Minibinder design against a Vibrio YrbL family protein

The starting design is a helical minibinder of 63 residues, modelled with its first two helices and the loop between them against a largely helical, aromatic patch of a YrbL family protein from Vibrio. All structures and binding effects here are computed, and none has been measured in the laboratory.

Target sequence: MIILNQADFLTEGYTRKCYINPDDKSKILKIIKPECGKQLDINDIEKFYLSRVKHHGIIAECYQEVETNLGMAMAFEHVVDFNLETSRSISYYLREGIISKSKGKILIANLFDSAISSGIYVRDTNLDNILIKKNEKCEFSPIFIDGYGAITFDYKLYRNIYFKFLSKARTRKTKKEH

Starting binder sequence: MTEEERREFREDLRLFLEDVKAGLMTPEYAARIFFLFVLEGALGGASKEEIQEIFEGYRRALQ

Computed backbone of the complex, before any changes:
């Protein structure tokens, strides 16, 4: 059982709190908030989805459940820069002026093209879901940490896994409408 | 349909059948879902709800 303290807390979203694993800092632990009764299986859905799609270098890795003093967690890749500090979101990079709008658009488009090519469905366009991994040469690699696949075990989840051709066609059609 | 798209489809189908055999869902439900996937493709990406409405409309019209 992993013991989590406030010092291990990284961030939270609407459904989950995220902690750095103190016993393995290459991992983050996502724990579903007790007040989110409708999304109790999102960790299981993401693990299932990622086990069935080719996502390396596009979406942060998902590992296994881990027991903690705060409840059951799902372990995910801790996306870090070359110096092992937590990577910042592309929305942070844009807001702080670290990258230009035009550079940001290129990074986002390249990530989406990679996702489309792998048959990955991206449901949420929130830029806080995209982190920028910076290497020692100051090269930027965008990666999704959330907002992919489905939130329920249903038709859309199965379509996105077992009929990727439809997901690509729908994404291409939507893109052309803009 | 390109040869690459055909290969991807065969791999998706193989994975689906393996997961159904392993107990992901009943074969009856799997057949229904697969039929809906094919209809969505044939109808240019119509949603599950749109497909169901179309069939319900035809059913009523044949009564």
């Amino acid at each position: 059982m992993i013991i989590l303290n406030q010092a291990d807390f990284l961030t939270e979203g609407y459904t989950r709190k995220c902690y750095i694993n103190p016993d393995d800092k290459s991992k983050i632990l996502k724990i579903i908030k007790p007040e989110c009764g409708k999304q109790l299986d999102i960790n299981d859905i993401e693990k299932f989805y990622l086990s069935r799609v080719k996502h390396h270098g596009i979406i942060a890795e998902c590992y296994q459940e881990v027991e903690t003093n705060l409840g059951m967690a799902m372990a995910f890749e801790h996306v870090v820069d070359f110096n092992l500090e937590t990577s910042r979101s592309i929305s942070y990079y844009l807001r702080e002026g670290i990258i230009s709008k035009s550079k940001g658009k290129i990074l986002i488009a390249n990530l989406f093209d990679s996702a489309i090519s792998s048959g990955i469905y991206v449901r949420d366009t929130n830029l806080d879901n995209i982190l920028i991994k910076k290497n020692e040469k100051c090269e930027f690699s965008p990666i999704f940490i959330d907002g992919y696949g489905a939130i329920t075990f249903d038709y859309k989840l199965y379509r996105n896994i077992y009929f990727k051709f439809l997901s690509k066609a729908r994404t291409r059609k939507t893109k052309k409408e803009h | 349909m390109t040869e690459e798209e055909r290969r991807e489809f065969r791999e998706d189908l193989r994975l689906f059948l393996e997961d159904v055999k392993a107990g992901l869902m009943t074969p009856e439900y799997a057949a229904r879902i697969f039929f809906l996937f094919v209809l969505e493709g044939a109808l240019g990406g119509a949603s599950k709800e749109e497909i169901q409405e179309i069939f319900e409309g035809y059913r009523r019209a044949l009564q």

The binder's first helix lies along target Tyr162, with binder Asp12 and Asp19 forming salt bridges to target Lys164 and Arg52. The loop reaches target Phe48 and Tyr158, and the second helix covers target Tyr155, Tyr158, Arg159 and Phe163. Each candidate mutates the template, meaning the best binder so far, and is compared with it.

Candidate 1. As a result of Phe16→Tyr and Ala42→Arg, predicted affinity is gained. Binder Tyr16, in the first helix, packs on target Tyr162 as Phe did, while position 42, in the second, has no steady contact before or after. The pose shifts: binder Leu24 gains a backbone hydrogen bond to target Tyr158, and binder Met25 and Tyr29 reach target Tyr162 and Asp154. Binder Glu5, Glu8 and Phe9 lose their contacts. Neither mutation can be credited alone, and both enter the template.

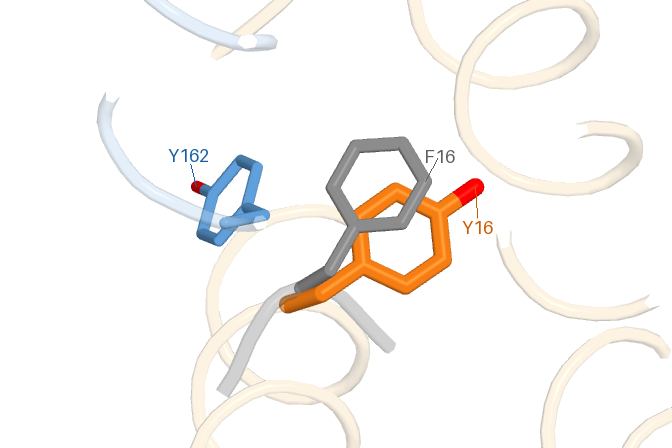
Phe16→Tyr beside target Tyr162, with the old side chain in gray, the new one in orange and target residues in blue. Each close-up shows one of several predicted models, with close polar atoms joined by dashes; the discussion ignores those that don't recur across predictions.

Candidate 2. The binder carrying Asp12→Glu is predicted to underperform the template by a wide margin. Asp12, in the first helix, packs on target Tyr162 and pairs with target Lys164, whereas the mutant has no reliable placement. The charge is unchanged, so the extra methylene may spoil the geometry of that pairing.

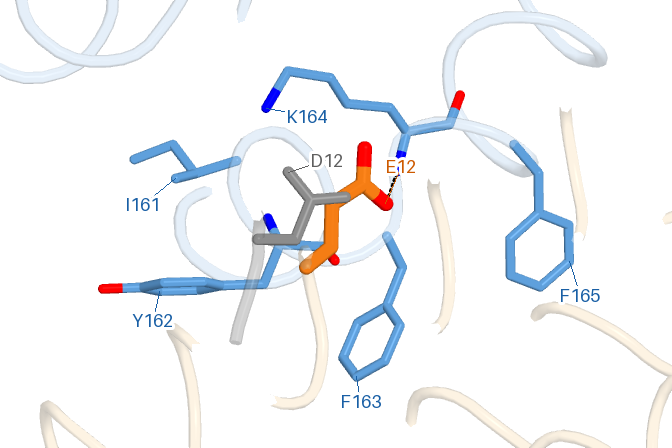
Asp12→Glu with target Ile161, Tyr162, Phe163, Lys164 and Phe165.

Candidate 3. With Glu8→Tyr, the binder is likely much looser than the template. No dependable pose emerges. Glu8, in the first helix, has no steady target contact in this template, so lost contacts do not explain the drop.

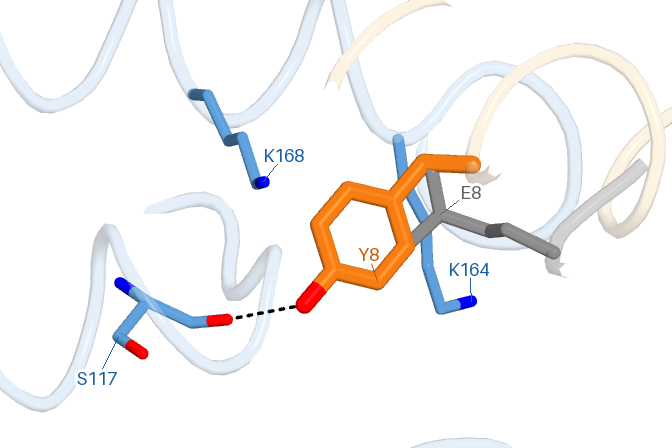
Glu8→Tyr with target Ser117, Lys164 and Lys168.

Candidate 4. For Leu36→Gln, the prediction is far worse binding. Leu36 packs from the second helix against target Arg159 and Phe163, and the mutant cannot be placed with confidence. A polar amide is probably a poor substitute against an aromatic ring and the aliphatic stem of an arginine.

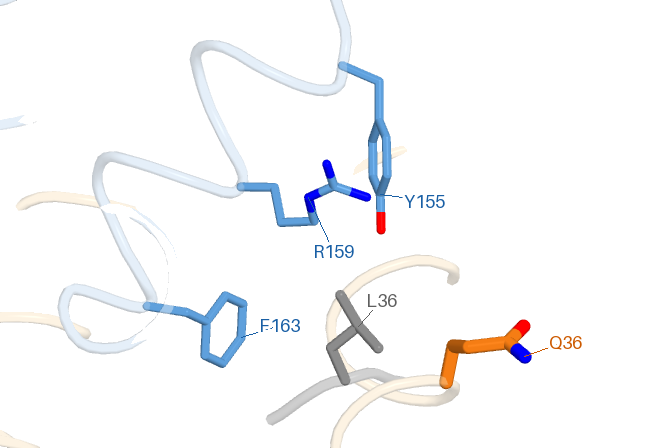
Leu36→Gln, laid onto the earlier design's pose, with target Tyr155, Arg159 and Phe163.

Candidate 5. Tyr16→Gln costs a great deal of predicted affinity. The binder gives up a ring that packs on target Tyr162, and its pose becomes uncertain. Both Phe and Tyr make this contact, which suggests that it depends on a broad aromatic surface.

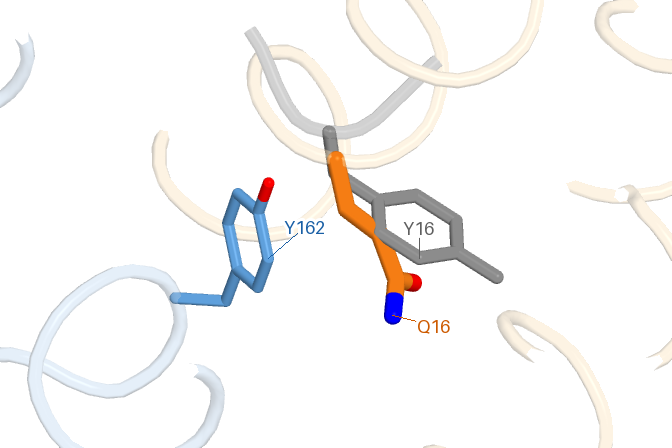
Tyr16→Gln beside target Tyr162.

Candidate 6. Carrying Leu24→Glu and Met25→Phe, the binder falls far short of the template in predicted binding. In the template's loop, Leu24 packs on target Phe48 and hydrogen-bonds through the backbone to target Tyr158, while Met25 lies on target Tyr158 and Tyr162. The double mutant has no convincing pose. A charge beside aromatic rings, a stiffer side chain at 25, or both could be responsible.

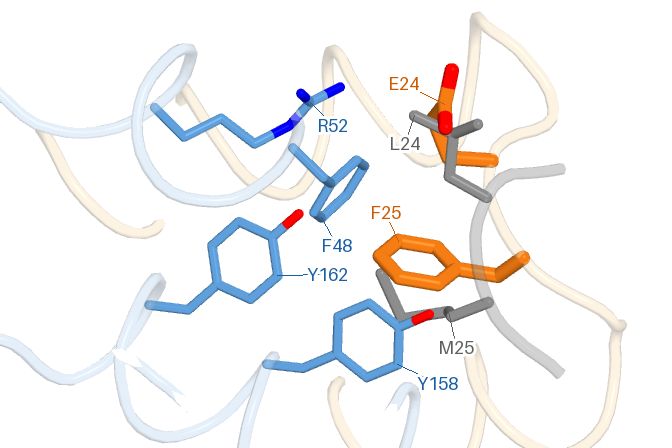
Leu24→Glu and Met25→Phe with target Phe48, Arg52, Tyr158 and Tyr162.

Candidate 7. Asp19→His likely leaves the binder much looser. Asp19, in the first helix, forms a salt bridge with target Arg52 and both hydrogen-bonds to and packs on target Tyr162. Histidine lacks the negative charge, which may be why the mutant finds no settled position.

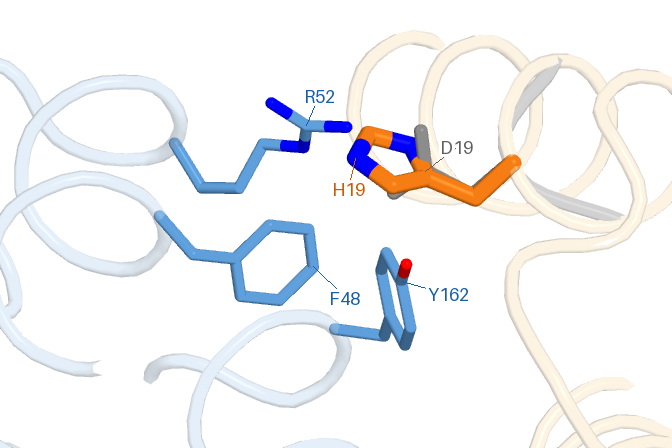
Asp19→His, laid onto the earlier design's pose, with target Phe48, Arg52 and Tyr162.

Candidate 8. The forecast for Ile33→Met is much weaker binding. Ile33, in the second helix, sits among target Tyr155, Tyr158, Arg159 and Phe163, and with Met the pose is unreliable. Both residues are hydrophobic, so the compact, branched shape of Ile probably matters.

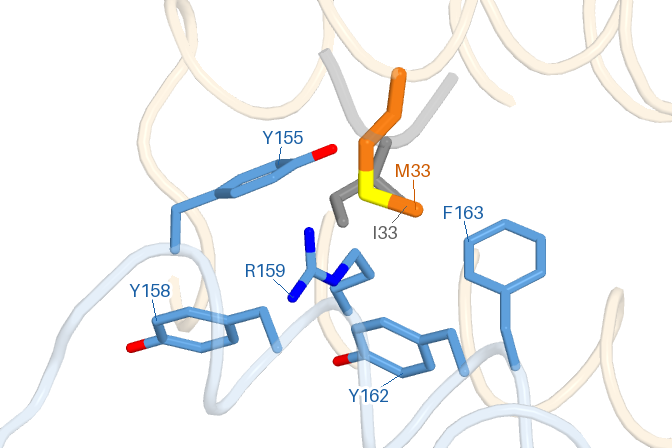
Ile33→Met, laid onto the earlier design's pose, with target Tyr155, Tyr158, Arg159, Tyr162 and Phe163.

Candidate 9. Through Leu24→Met, the binder gains predicted affinity. This loop position keeps both its packing on target Phe48 and its backbone hydrogen bond to target Tyr158. The unchanged contacts do not explain the gain, although flexible Met may fit the ring more closely. Met24 joins the template.

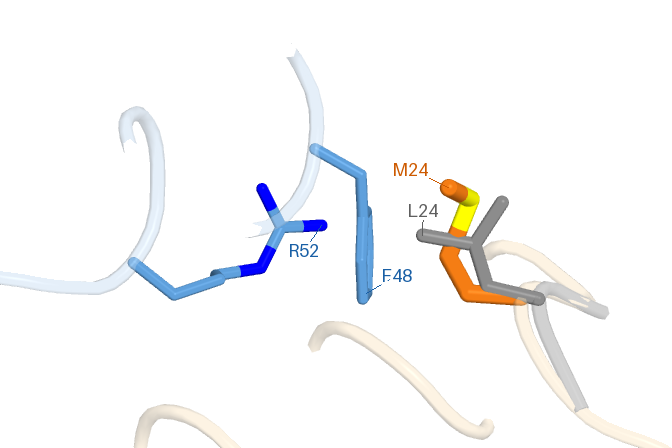
Leu24→Met with target Phe48 and Arg52.

Candidate 10. The binder with Asp19→Tyr is expected to underperform the template badly. It lacks a trustworthy pose, where Asp19 engages target Arg52 and Tyr162. Like His, Tyr replaces a small carboxylate with a ring, so lost charge and added bulk are both plausible causes.

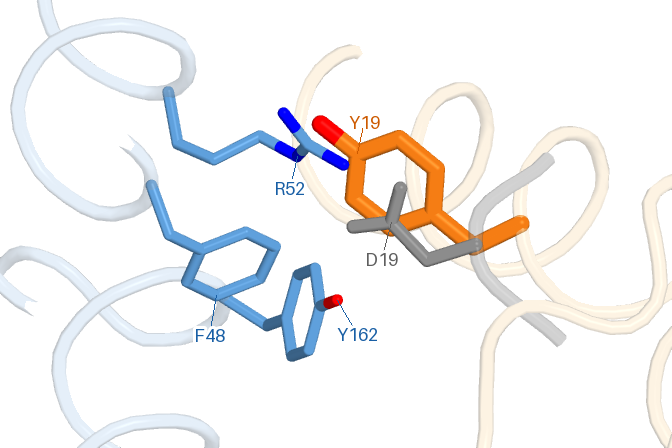
Asp19→Tyr, laid onto the earlier design's pose, with target Phe48, Arg52 and Tyr162.

Candidate 11. With Tyr16→Leu and Met24→Leu, binding is likely far looser. The template's contacts from these positions to target Tyr162, Phe48 and Tyr158 give way to an uncertain pose. This sequence differs only at position 16 from candidate 1, which does settle on the target, suggesting that an aliphatic side chain cannot stand in for the ring.

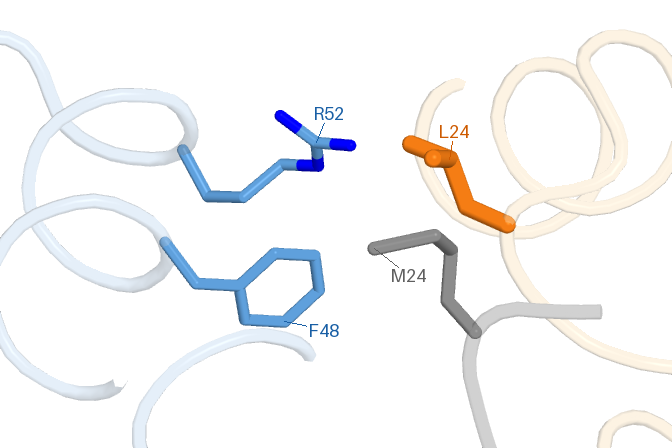
Met24→Leu with target Phe48 and Arg52.

Candidate 12. For Glu8→Lys, the expectation is worse binding. Binder Glu8 only grazes target Lys168, and Lys8 only brushes target Lys164. Such faint contacts explain little, but a positive charge near two lysines is plausibly unfavorable.

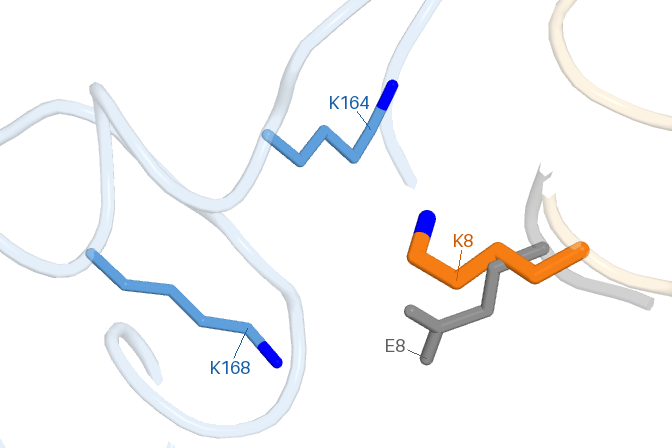
Glu8→Lys with target Lys164 and Lys168.

Candidate 13. As a result of Leu36→Gln, now on the Met24 template, much predicted affinity is lost. Leu36 again packs on target Arg159 and Phe163, and Gln again yields no dependable pose. The repeat supports a need for nonpolar packing here.

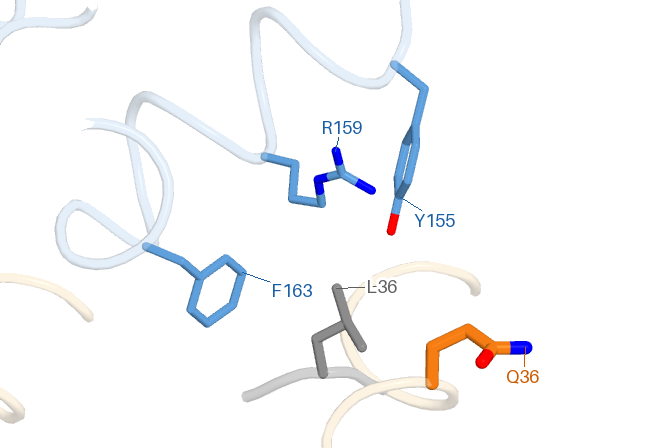
Leu36→Gln, laid onto the earlier design's pose, with target Tyr155, Arg159 and Phe163.

Candidate 14. Carrying Arg32→Gln, the binder trails the template by far in predicted binding. Both side chains pack from the second helix on target Tyr155. Binder Met24 loses its backbone hydrogen bond to target Tyr158, while binder Glu8, Asp12 and Glu40 gain contacts with target Lys168, Lys164 and Phe165, respectively. These changes do not readily explain so large a drop, though arginine's flat, charged end may suit the tyrosine ring better.

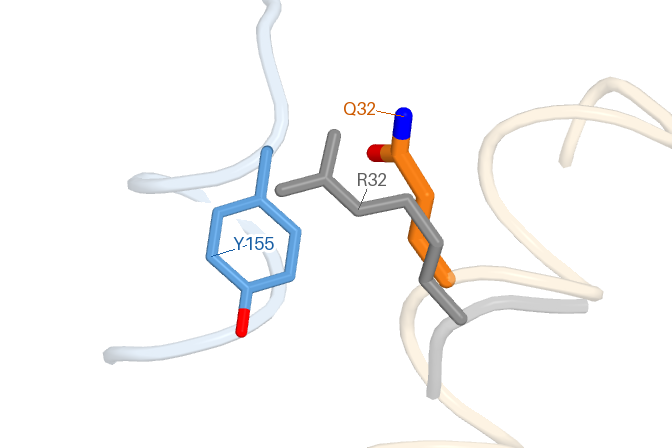
Arg32→Gln beside target Tyr155.

Candidate 15. With Tyr29→Phe and Glu40→Gln, the binder is likely looser than the template. Both sit in the second helix and keep their partners: target Asp154, Tyr155 and Tyr158 for position 29, and target Phe163 for position 40. The contacts leave the decline unexplained, and the lost hydroxyl cannot be separated from the lost charge.

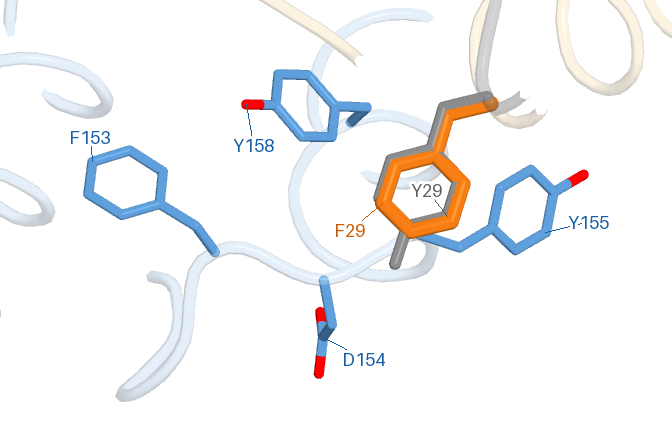
Tyr29→Phe with target Phe153, Asp154, Tyr155 and Tyr158.

Candidate 16. For Glu40→Phe, the prediction is far better binding. Binder Glu40 packs only on target Phe163, whereas Phe40 reaches target Phe165 as well. An aromatic side chain probably suits these two nonpolar rings better than a carboxylate. In the first helix, Glu8 gains packing on target Lys164 and a salt bridge with target Lys168, and Asp12 adds a hydrogen bond to the Lys164 backbone. Phe40 is carried into the template.

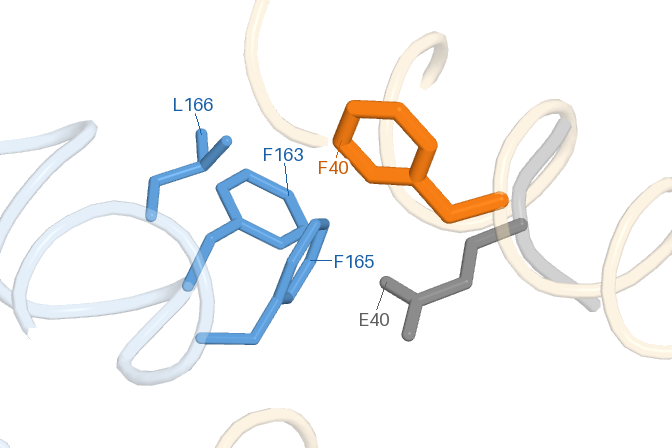
Glu40→Phe with target Phe163, Phe165 and Leu166.

Candidate 17. Phe37→Leu lowers predicted affinity. Phe37, in the second helix, packs on target Tyr162 and Phe163, but Leu keeps only Phe163, and neighboring binder Leu36 loses target Arg159. The smaller side chain seems unable to span both rings.

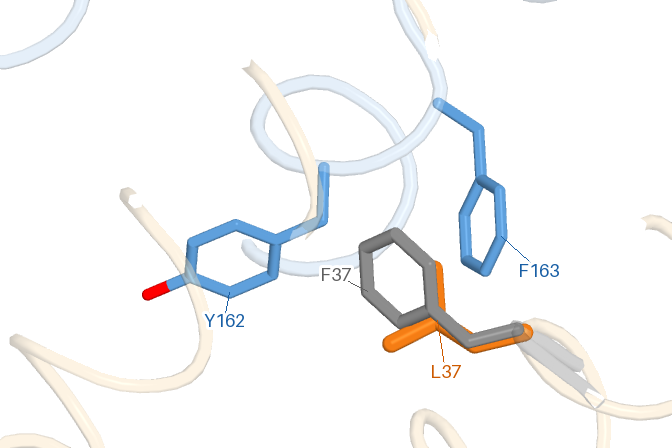
Phe37→Leu with target Tyr162 and Phe163.

The best design overall is candidate 16, which carries Phe16→Tyr, Leu24→Met, Glu40→Phe and Ala42→Arg. It has a confidently modelled interface and is predicted to bind far better than the starting design.

Final binder sequence: MTEEERREFREDLRLYLEDVKAGMMTPEYAARIFFLFVLFGRLGGASKEEIQEIFEGYRRALQ

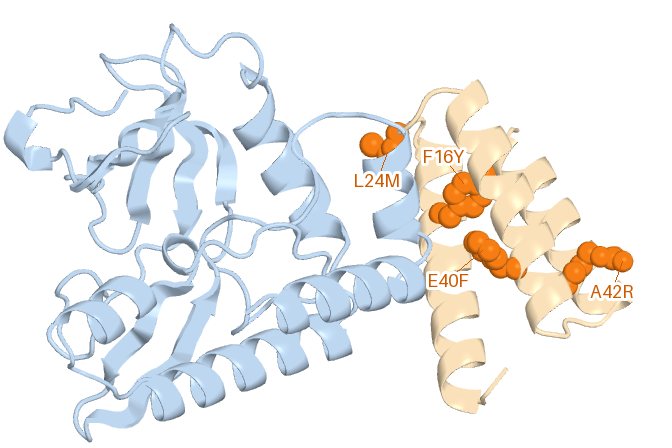
The final complex, with the target in pale blue, the binder in pale orange and side chains that differ from the start as orange spheres.

Against this target, the predictions favor close packing on its aromatic patch: a ring at binder position 16 against target Tyr162, Phe37 across target Tyr162 and Phe163, and Phe40 against target Phe163 and Phe165. Branched Ile33 and nonpolar Leu36 complete this core, and Met is preferred to Leu at position 24 beside target Phe48. Binder Arg32 is favored at target Tyr155, while Met25 and Tyr29 contribute contacts but are never mutated alone.

Around that core, the predictions favor acids facing the target's basic residues: Asp12 at target Lys164, Asp19 at target Arg52 and Glu8 near target Lys168. They argue against Gln at binder positions 16, 32 or 36, Leu at 16 or 37, rings at 8 or 19, and a positive charge at 8. Even the conservative Asp12→Glu and Ile33→Met are strongly disfavored, so length and shape appear to matter along with charge and hydrophobicity.